# Varying a minibinder against YhcF

The target is YhcF, a GntR-family DNA-binding transcriptional regulator from Modestobacter.

Target sequence: MNEDAGPIFRQIAVQLEDAIVDGSLAEESQAPSSNELAAFHRINPATAAKGLNQLVSDGVLYKRRGVGMFVATGAREQLLKRRRSEFADQYLTPLLAEADKVGITVAEIATMLQERGGRS

Starting binder: EEEEYDDEDDEEAAEAAPAVAAELEALGPEGVKNMSREEFLERMRALHPRAYRRGFYAYVYKSYLKKHFQ

The two are predicted to dock like this:
Amino acid sequence: MNEDAGPIFRQIAVQLEDAIVDGSLAEESQAPSSNELAAFHRINPATAAKGLNQLVSDGVLYKRRGVGMFVATGAREQLLKRRRSEFADQYLTPLLAEADKVGITVAEIATMLQERGGRS
Amino acid sequence: EEEEYDDEDDEEAAEAAPAVAAELEALGPEGVKNMSREEFLERMRALHPRAYRRGFYAYVYKSYLKKHFQ
Repeated sequence: MNEDAGPIFRQIAVQLEDAIVDGSLAEESQAPSSNELAAFHRINPATAAKGLNQLVSDGVLYKRRGVGMFVATGAREQLLKRRRSEFADQYLTPLLAEADKVGITVAEIATMLQERGGRS
Repeated sequence: EEEEYDDEDDEEAAEAAPAVAAELEALGPEGVKNMSREEFLERMRALHPRAYRRGFYAYVYKSYLKKHFQ
């Protein structure tokens, strides 16, 4: 875990979200427990639990008492929808700011994307 | 404190996590990289048949390789 990348519980939540988005954690499958995450990352179980509970609060996970937490149906689509809605602010705005600094026009950016954006 | 999550849901986790740590230490980053995801999951299952948790081991595989090769 990288302490400089923000609170550790937040980093745990992001890593779980990434696993859901990429299919490593299937919807309706059981999520890792707080103790499993704590032992694997060598952190306090309460910190791992805080990350998991944030995802429960967001509707990405749900609890089954006495069993654990599970990936909610629709969680992957919810996360993808959120990432798409934030895409411009996270990627295009910084891209355009840097392009302006080095004198790359929007038309040149479009050409670069066409040349690099092969779907291989 | 969320008693239901820390105490009741995770009894098998207390057994599985040490076994995973020991196996990762034995394999090392290159050993894990040379395995497919399915080989890794099956190896972890063989170590802990009763505590097999496919979601955790899949998470471990991806997280470990990302840490060491990204």

All structures and binding changes here come from computational modelling, and none was measured.

## Step 1: K33->E/Y59->F

What K33->E/Y59->F did to predicted binding was weaken it. Binder Y59, in helix 4, had lain against target Q15, L16, P32, L37 and F40 and hydrogen-bonded to Q15 and H41. Phenylalanine keeps the ring but lacks the hydroxyl, and the variant could not be placed reliably on the target. Since binder K33, in helix 2, had no lasting contact, the hydroxyl was the likelier loss.

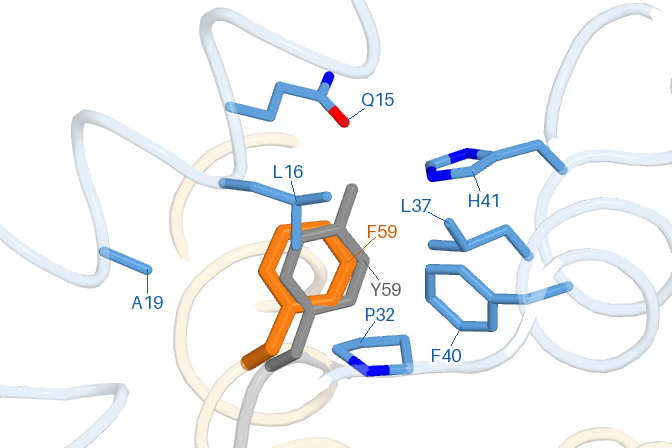
Y59->F among target Q15, L16, P32, L37, F40 and H41, with the old side chain gray, the new one orange and target residues blue. Here and below, any dashes link polar atoms that lie close in one sampled model; some don't hold up in repeat predictions, and the text doesn't count them.

## Step 2: E2->L/Y59->Q

For the binder in complex with the target, E2->L/Y59->Q was modelled as affinity-reducing. Binder E2 was a loop residue with no regular partner. Glutamine at 59 can form hydrogen bonds but offers no broad ring to target L16, P32 and L37, which may be why no dependable pose emerged.

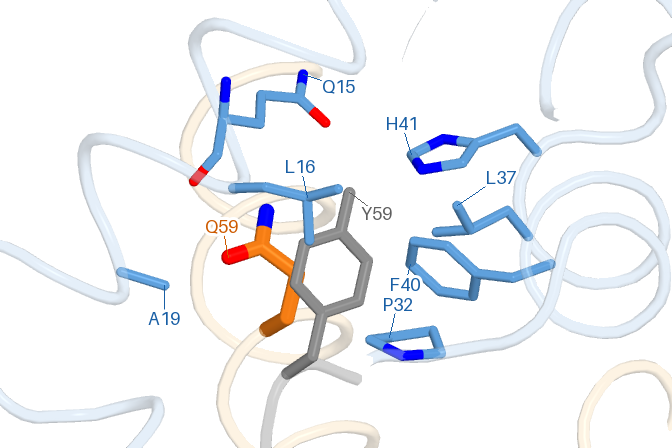
Y59->Q with target Q15, L16, P32, L37 and H41.

## Step 3: E8->D/Y59->F

The E8->D/Y59->F variant was predicted to lose affinity. The first mutation merely shortened an acidic loop residue that had no stable hold on the target, yet the binding mode was again uncertain. Two losses sharing Y59->F strengthened the case for the hydroxyl, although neither isolated it.

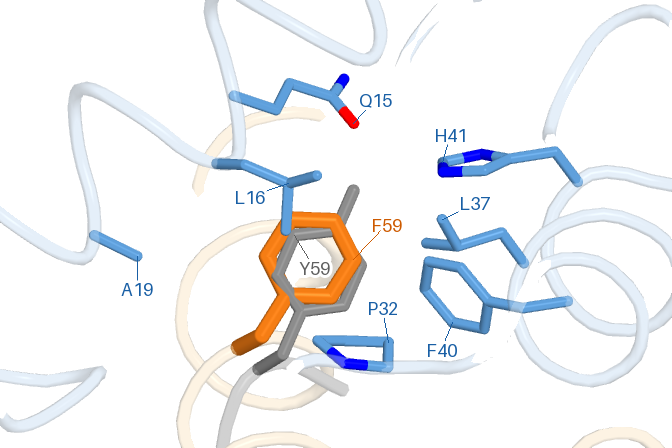
Y59->F beside target Q15, L16, L37, F40 and H41.

## Step 4: Y5->I/D6->N

Predicted affinity for Y5->I/D6->N stayed about the same. In the binder's opening loop, Y5 had grazed target S34 and A49, and D6 had grazed S34 and N35. Afterwards I5 had no consistent partner and N6 brushed target G66. The binder shifted, and its S63 left target F40, apparently at little cost. The start remained the running best.

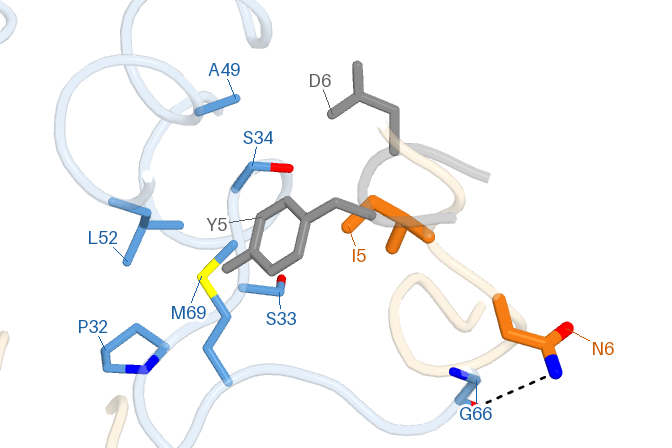
Y5->I/D6->N near target S34, A49 and G66.

## Step 5: A17->W/Y59->N

The computed effect of A17->W/Y59->N was weaker binding, with no trustworthy pose. Asparagine is probably too short and polar to fill the tyrosine's place against target L16, P32 and L37. Tryptophan also added bulk in helix 1, where binder A17 had only skimmed target A39, so either mutation could have contributed.

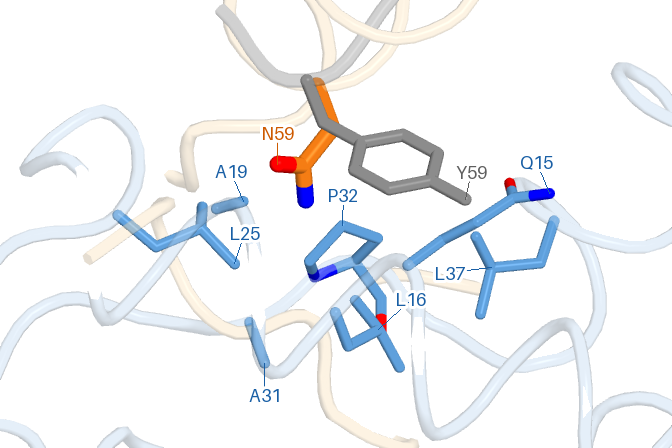
Y59->N laid onto the earlier design's pose, with target Q15, L16, P32 and L37.

## Step 6: Y5->H/R53->N

In the modelled complex, Y5->H/R53->N was roughly affinity-neutral, and it was not kept. Binder loop residue R53 had rested on target Q30 and E36, with a hydrogen bond to the A31 backbone and a salt bridge to E36. In a shifted pose, asparagine kept those partners and replaced the salt bridge with a hydrogen bond, while binder H5 met target G66. A positive charge at 53 seemed dispensable when the polar contacts survived.

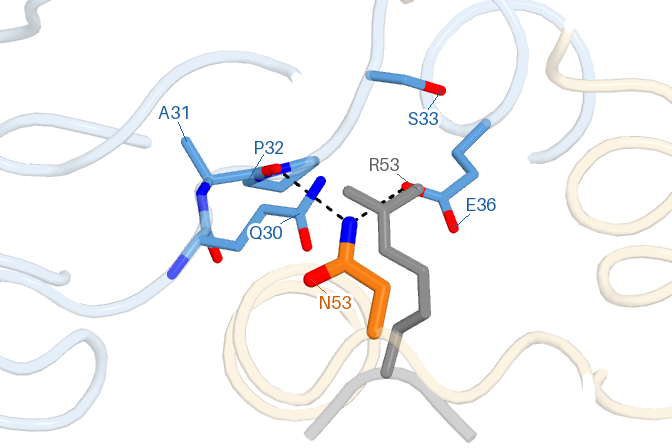
R53->N with target Q30, A31 and E36.

## Step 7: A58->K/Y59->F

The A58->K/Y59->F variant was expected to lose affinity, and its placement was unresolved. Lysine put a long, charged side chain in helix 4, where binder A58 had just reached target S24. Its effect could not be separated from the missing hydroxyl at 59, the feature shared with steps 1 and 3.

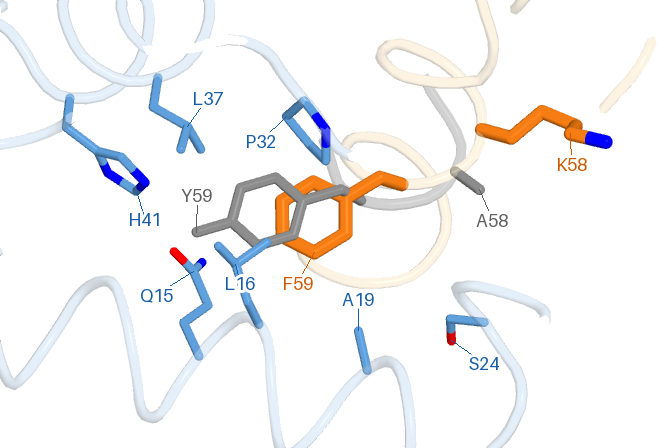
A58->K/Y59->F with target Q15, L16, S24, L37 and H41.

## Step 8: Y5->M/E8->R

Predicted affinity for Y5->M/E8->R was essentially unchanged. Methionine gave up the tyrosine's faint contacts with target S34 and A49, and binder R8 only grazed target G66. Tolerance of both a lost ring and a reversed charge suggested that these loop positions contributed little. Neither mutation was carried forward.

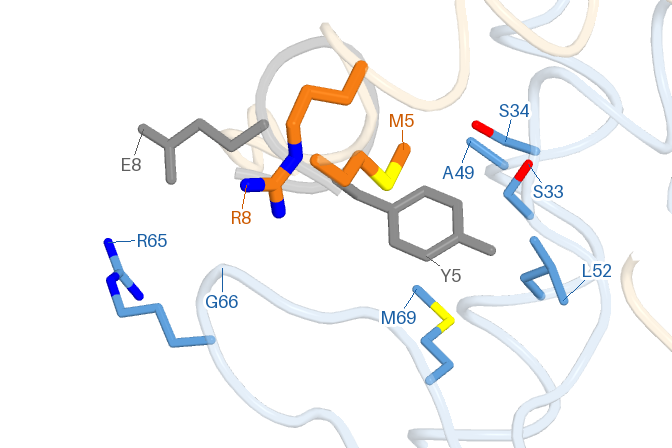
Y5->M/E8->R near target S34, A49 and G66.

## Step 9: A17->W/R53->S

What A17->W/R53->S did in the model was weaken binding. No reliable complex was available to inspect, but serine may be too short to bridge target A31 and E36 as arginine and asparagine had. The tryptophan near target A39 was also a suspect, having appeared in the loss at step 5.

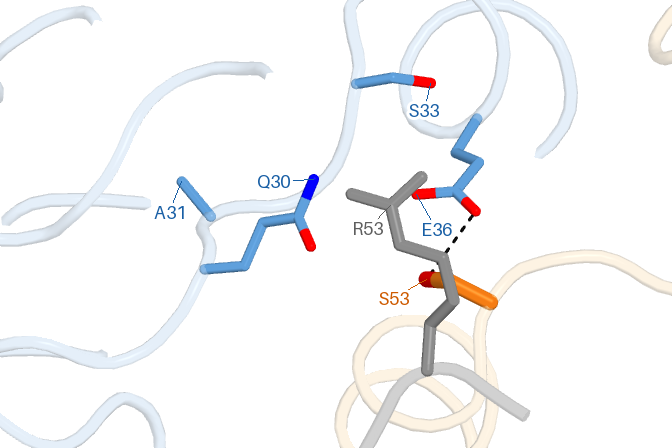
R53->S with target Q30, A31, S33 and E36.

## Step 10: K33->E/A58->H

For the complex, K33->E/A58->H was computed to be affinity-reducing, and the pose was left in doubt. Binder K33 had lacked a steady partner and A58 had only brushed target S24, so the old contacts did not explain the result. Crowding by histidine, or extra negative charge near an acidic stretch of the target, remained guesses.

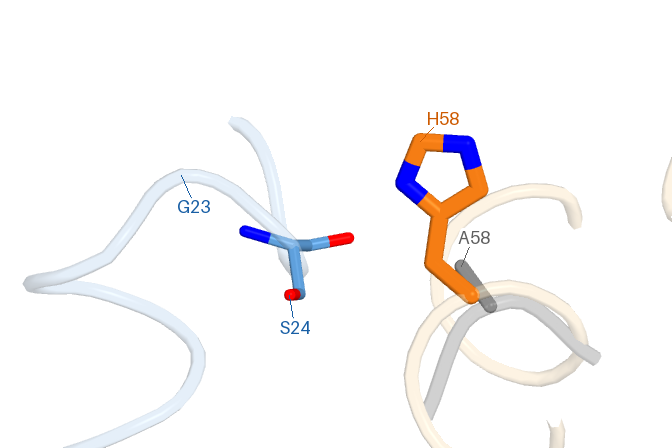
A58->H beside target G23 and S24.

## Step 11: R53->M/V60->L/K62->S

The R53->M/V60->L/K62->S variant was predicted to lose affinity, leaving the start as the running best. It removed the charges behind the salt bridges from binder R53 to target E36 and from binder K62 to target D22. It also enlarged V60, the helix 4 residue resting on target F40. With no convincing pose, the blame could not be apportioned.

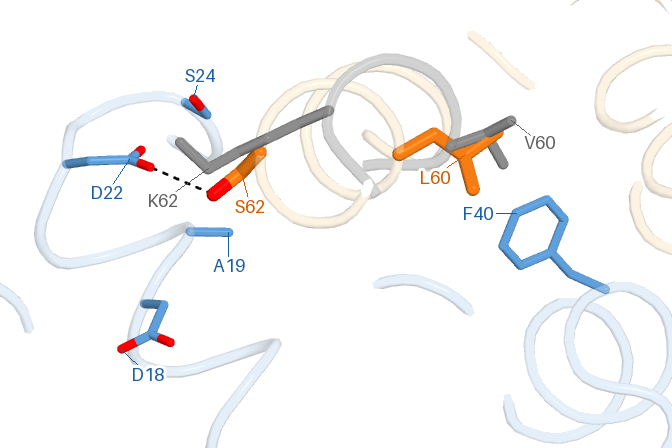
V60->L/K62->S with target D18, A19, D22, S24 and F40.

## Step 12: A13->L/K62->F

Predicted affinity for A13->L/K62->F went up sharply, making it the running best. Binder K62 had engaged only target D22, whereas F62 spread across D18, A19, D22 and S24. A flat ring can cover an alanine and the carbon portions of polar neighbours, which plausibly outweighed the lost salt bridge. In helix 1, L13 met target E36 as alanine had, and may have shared the credit.

Elsewhere, binder R37 gained a hydrogen bond to the target G23 backbone, and binder K66 gained one to target Q15 as Y59 lost its own bond to that residue.

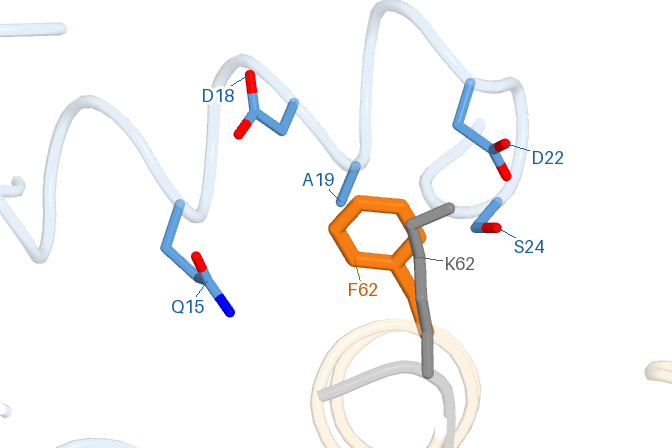
K62->F with target D18, A19, D22 and S24.

## Step 13: L13->E/F62->R

The modelled effect of L13->E/F62->R was to weaken binding relative to the new running best. Arginine lay along target D18, A19 and D22 and restored the D22 salt bridge, but lost S24. Binder E13 sat against target E36, where like charges may have repelled. As the pose moved, binder D10 lost target N35 and binder R37 lost target G23. New contacts, including a salt bridge from binder D7 to target K63, evidently did not compensate.

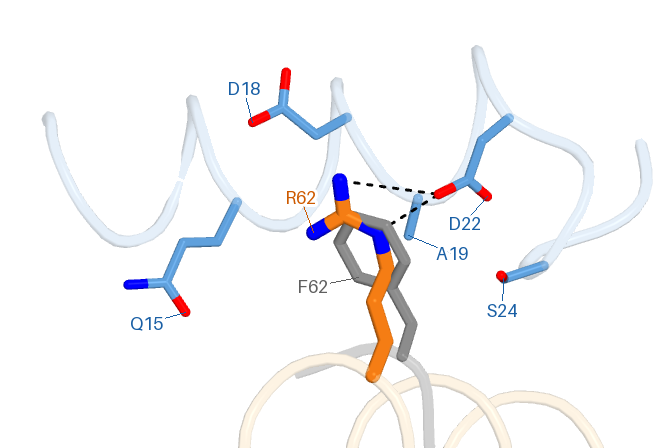
F62->R with target D18, A19, D22 and S24.

## Step 14: A58->T/V60->A

In the predicted complex, A58->T/V60->A was an affinity-reducing change. Binder T58 settled against target S24, and A60 still reached target F40, now joined by binder A21 and L24. However, the pose shifted and binder F62 came off target D18 and A19. The cost may therefore have been indirect, with mutations in helix 4 unseating a nearby ring.

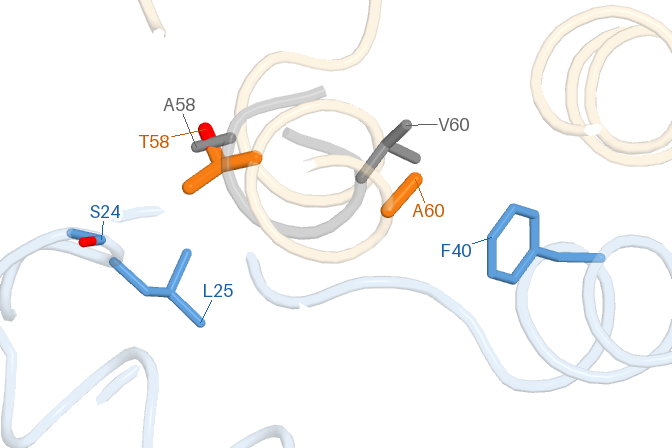
A58->T/V60->A with target S24, L25 and F40.

## Step 15: F62->L/S63->L

The F62->L/S63->L variant was predicted to lose a great deal of affinity, and no clear binding mode remained. Leucine is hydrophobic but lacks the flat face that F62 had presented to target D18, A19, D22 and S24. Next door, binder S63 had hydrogen-bonded to target Q15 and touched F40. Leucine there could not make that bond and may have been too large.

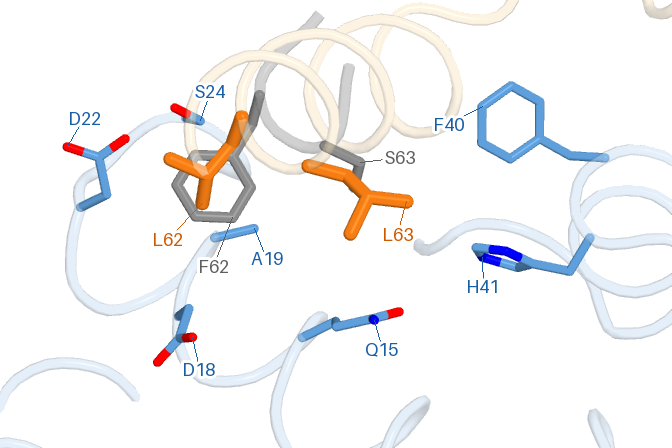
F62->L/S63->L with target Q15, D18, A19, D22, S24 and F40.

## Step 16: Y59->H/V60->L/F62->M

Computed affinity for Y59->H/V60->L/F62->M fell steeply, so the step 12 design stayed the running best. The mutations altered much of helix 4's binding face: Y59 at target L16, P32, L37 and H41, V60 on target F40, and F62 around target A19. Histidine is smaller and more polar than tyrosine, and methionine has no ring. Lost aromatic packing was a reasonable inference, though no secure pose supported it.

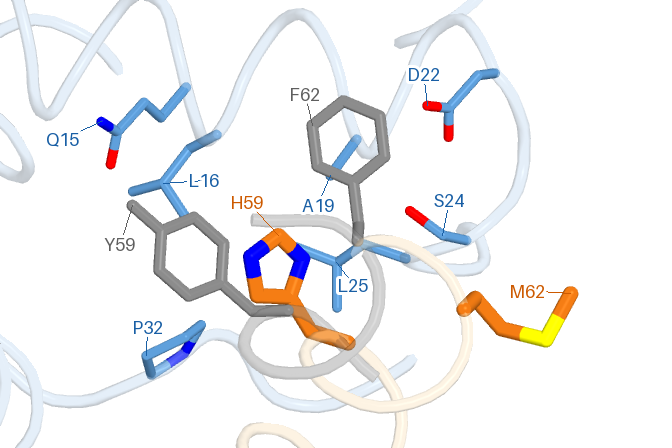
Y59->H/F62->M with target Q15, L16, A19, D22 and P32.

## Step 17: Y5->L/L13->G

What Y5->L/L13->G did to predicted binding was strengthen it, and both mutations entered the running best. The contacts offered little explanation. Binder L5 gave up the tyrosine's contact with target S34, G13 scarcely reached target E36, and binder R37 left target G23 and S24. In the shifted pose, the hydrogen bond between binder D10 and target N35 became one involving backbone, so a reseating of helix 1 may have mattered.

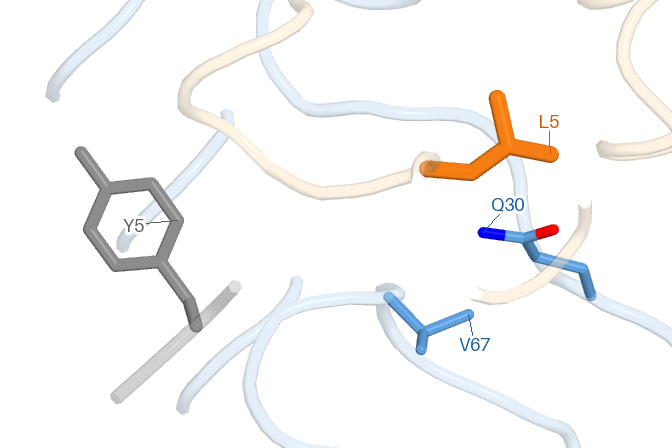
Y5->L with the old binder laid onto the new pose, near target Q30 and V67.

## Step 18: E8->D/R54->T/K66->R

For the bound pair, E8->D/R54->T/K66->R was modelled as affinity-reducing and was dropped. Binder loop residue R54 had leaned on target Q30 and E36 and formed a salt bridge with E36, whereas the short, neutral threonine held neither. Binder R66 preserved the lysine's salt bridge to target D18, and binder D8 only skimmed target G68 and M69. Losing R54 was thus the likeliest cause, although the backbone hydrogen bond between binder D10 and target N35 also disappeared.

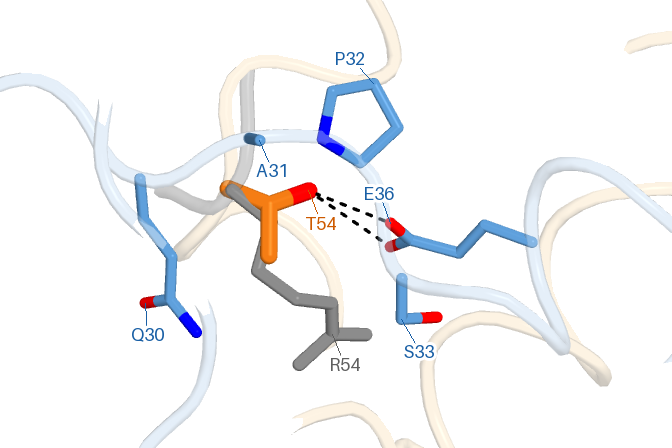
R54->T with target Q30, P32 and E36.

## Step 19: G13->L/P18->R/S63->V

Predicted affinity for G13->L/P18->R/S63->V went up, and it became the running best. Binder L13 again rested on target E36, R18 reached target A39 where proline had made no lasting contact, and V63 lay against target Q15 where serine had met F40. Replacing glycine and proline may also have steadied helix 1, since both tend to disrupt helices.

In the adjusted pose, binder A17 and V20 met target E36 and F40 respectively, and binder D10 regained its earlier hydrogen bond to target N35. Binder Y59 lost its packing against target F40 and H41 but still hydrogen-bonded to H41. No single mutation could be credited.

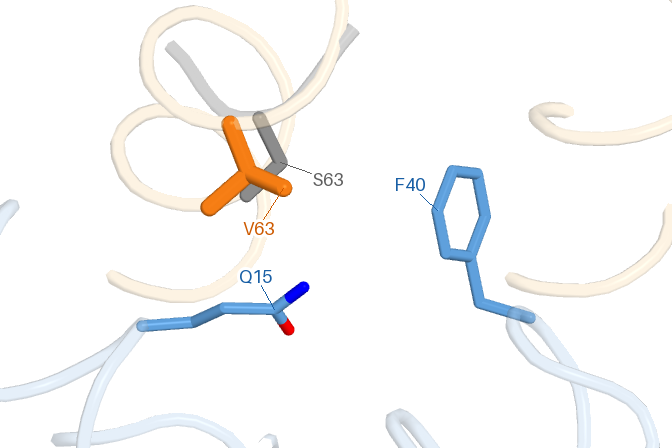
S63->V with target Q15 and F40.

## The best design and what the target wants

The step 19 design was the best overall, with far stronger predicted binding than the start and a confidently modelled interface. It carried Y5->L/A13->L/P18->R/K62->F/S63->V.

Final binder: EEEELDDEDDEELAEAARAVAAELEALGPEGVKNMSREEFLERMRALHPRAYRRGFYAYVYFVYLKKHFQ

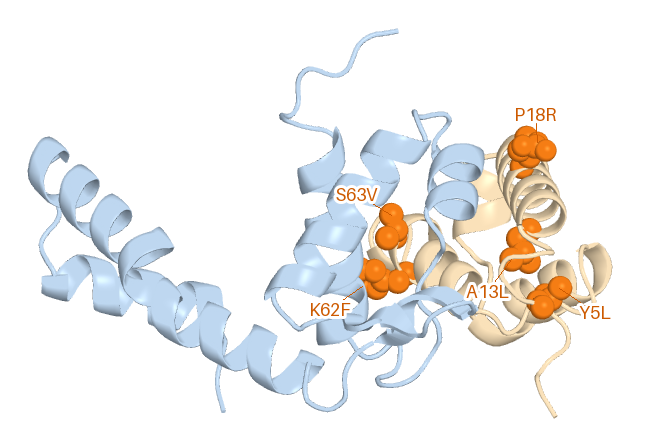
The whole final complex, with the target pale blue, the binder pale orange and side chains that differ from the start as orange spheres.

The predictions favored an interface built around aromatic residues on binder helix 4. Position 59 called for tyrosine, with its ring against target L16, P32 and L37 and its hydroxyl available to Q15 and H41. Position 62 did best with phenylalanine across target D18, A19, D22 and S24, even though the acids there might suggest a positive charge. Around them, binder F56 and V60 covered target F40, and binder V63 met target Q15.

Helix 1 supplied further packing, with binder L13 and A17 on target E36, R18 on target A39, and the nonpolar V20, A21 and L24 around target F40. Charged and polar pairs completed the modelled interface: binder R54 with target E36, K66 with D22, K67 with D18, E25 with R42 and D10 with N35, plus a backbone hydrogen bond from binder G55 to target Q30. Binder position 5 accepted varied side chains, and 53 tolerated asparagine.

The predictions argued against replacing binder Y59, even with phenylalanine, removing the ring at 62, or shortening R54. Variants with an acid at 13, tryptophan at 17, a larger residue at 58 or a resized V60 also fared worse. Because every mutation came with others, these are tendencies of the combinations tried, and the case for keeping Y59 was the most often repeated.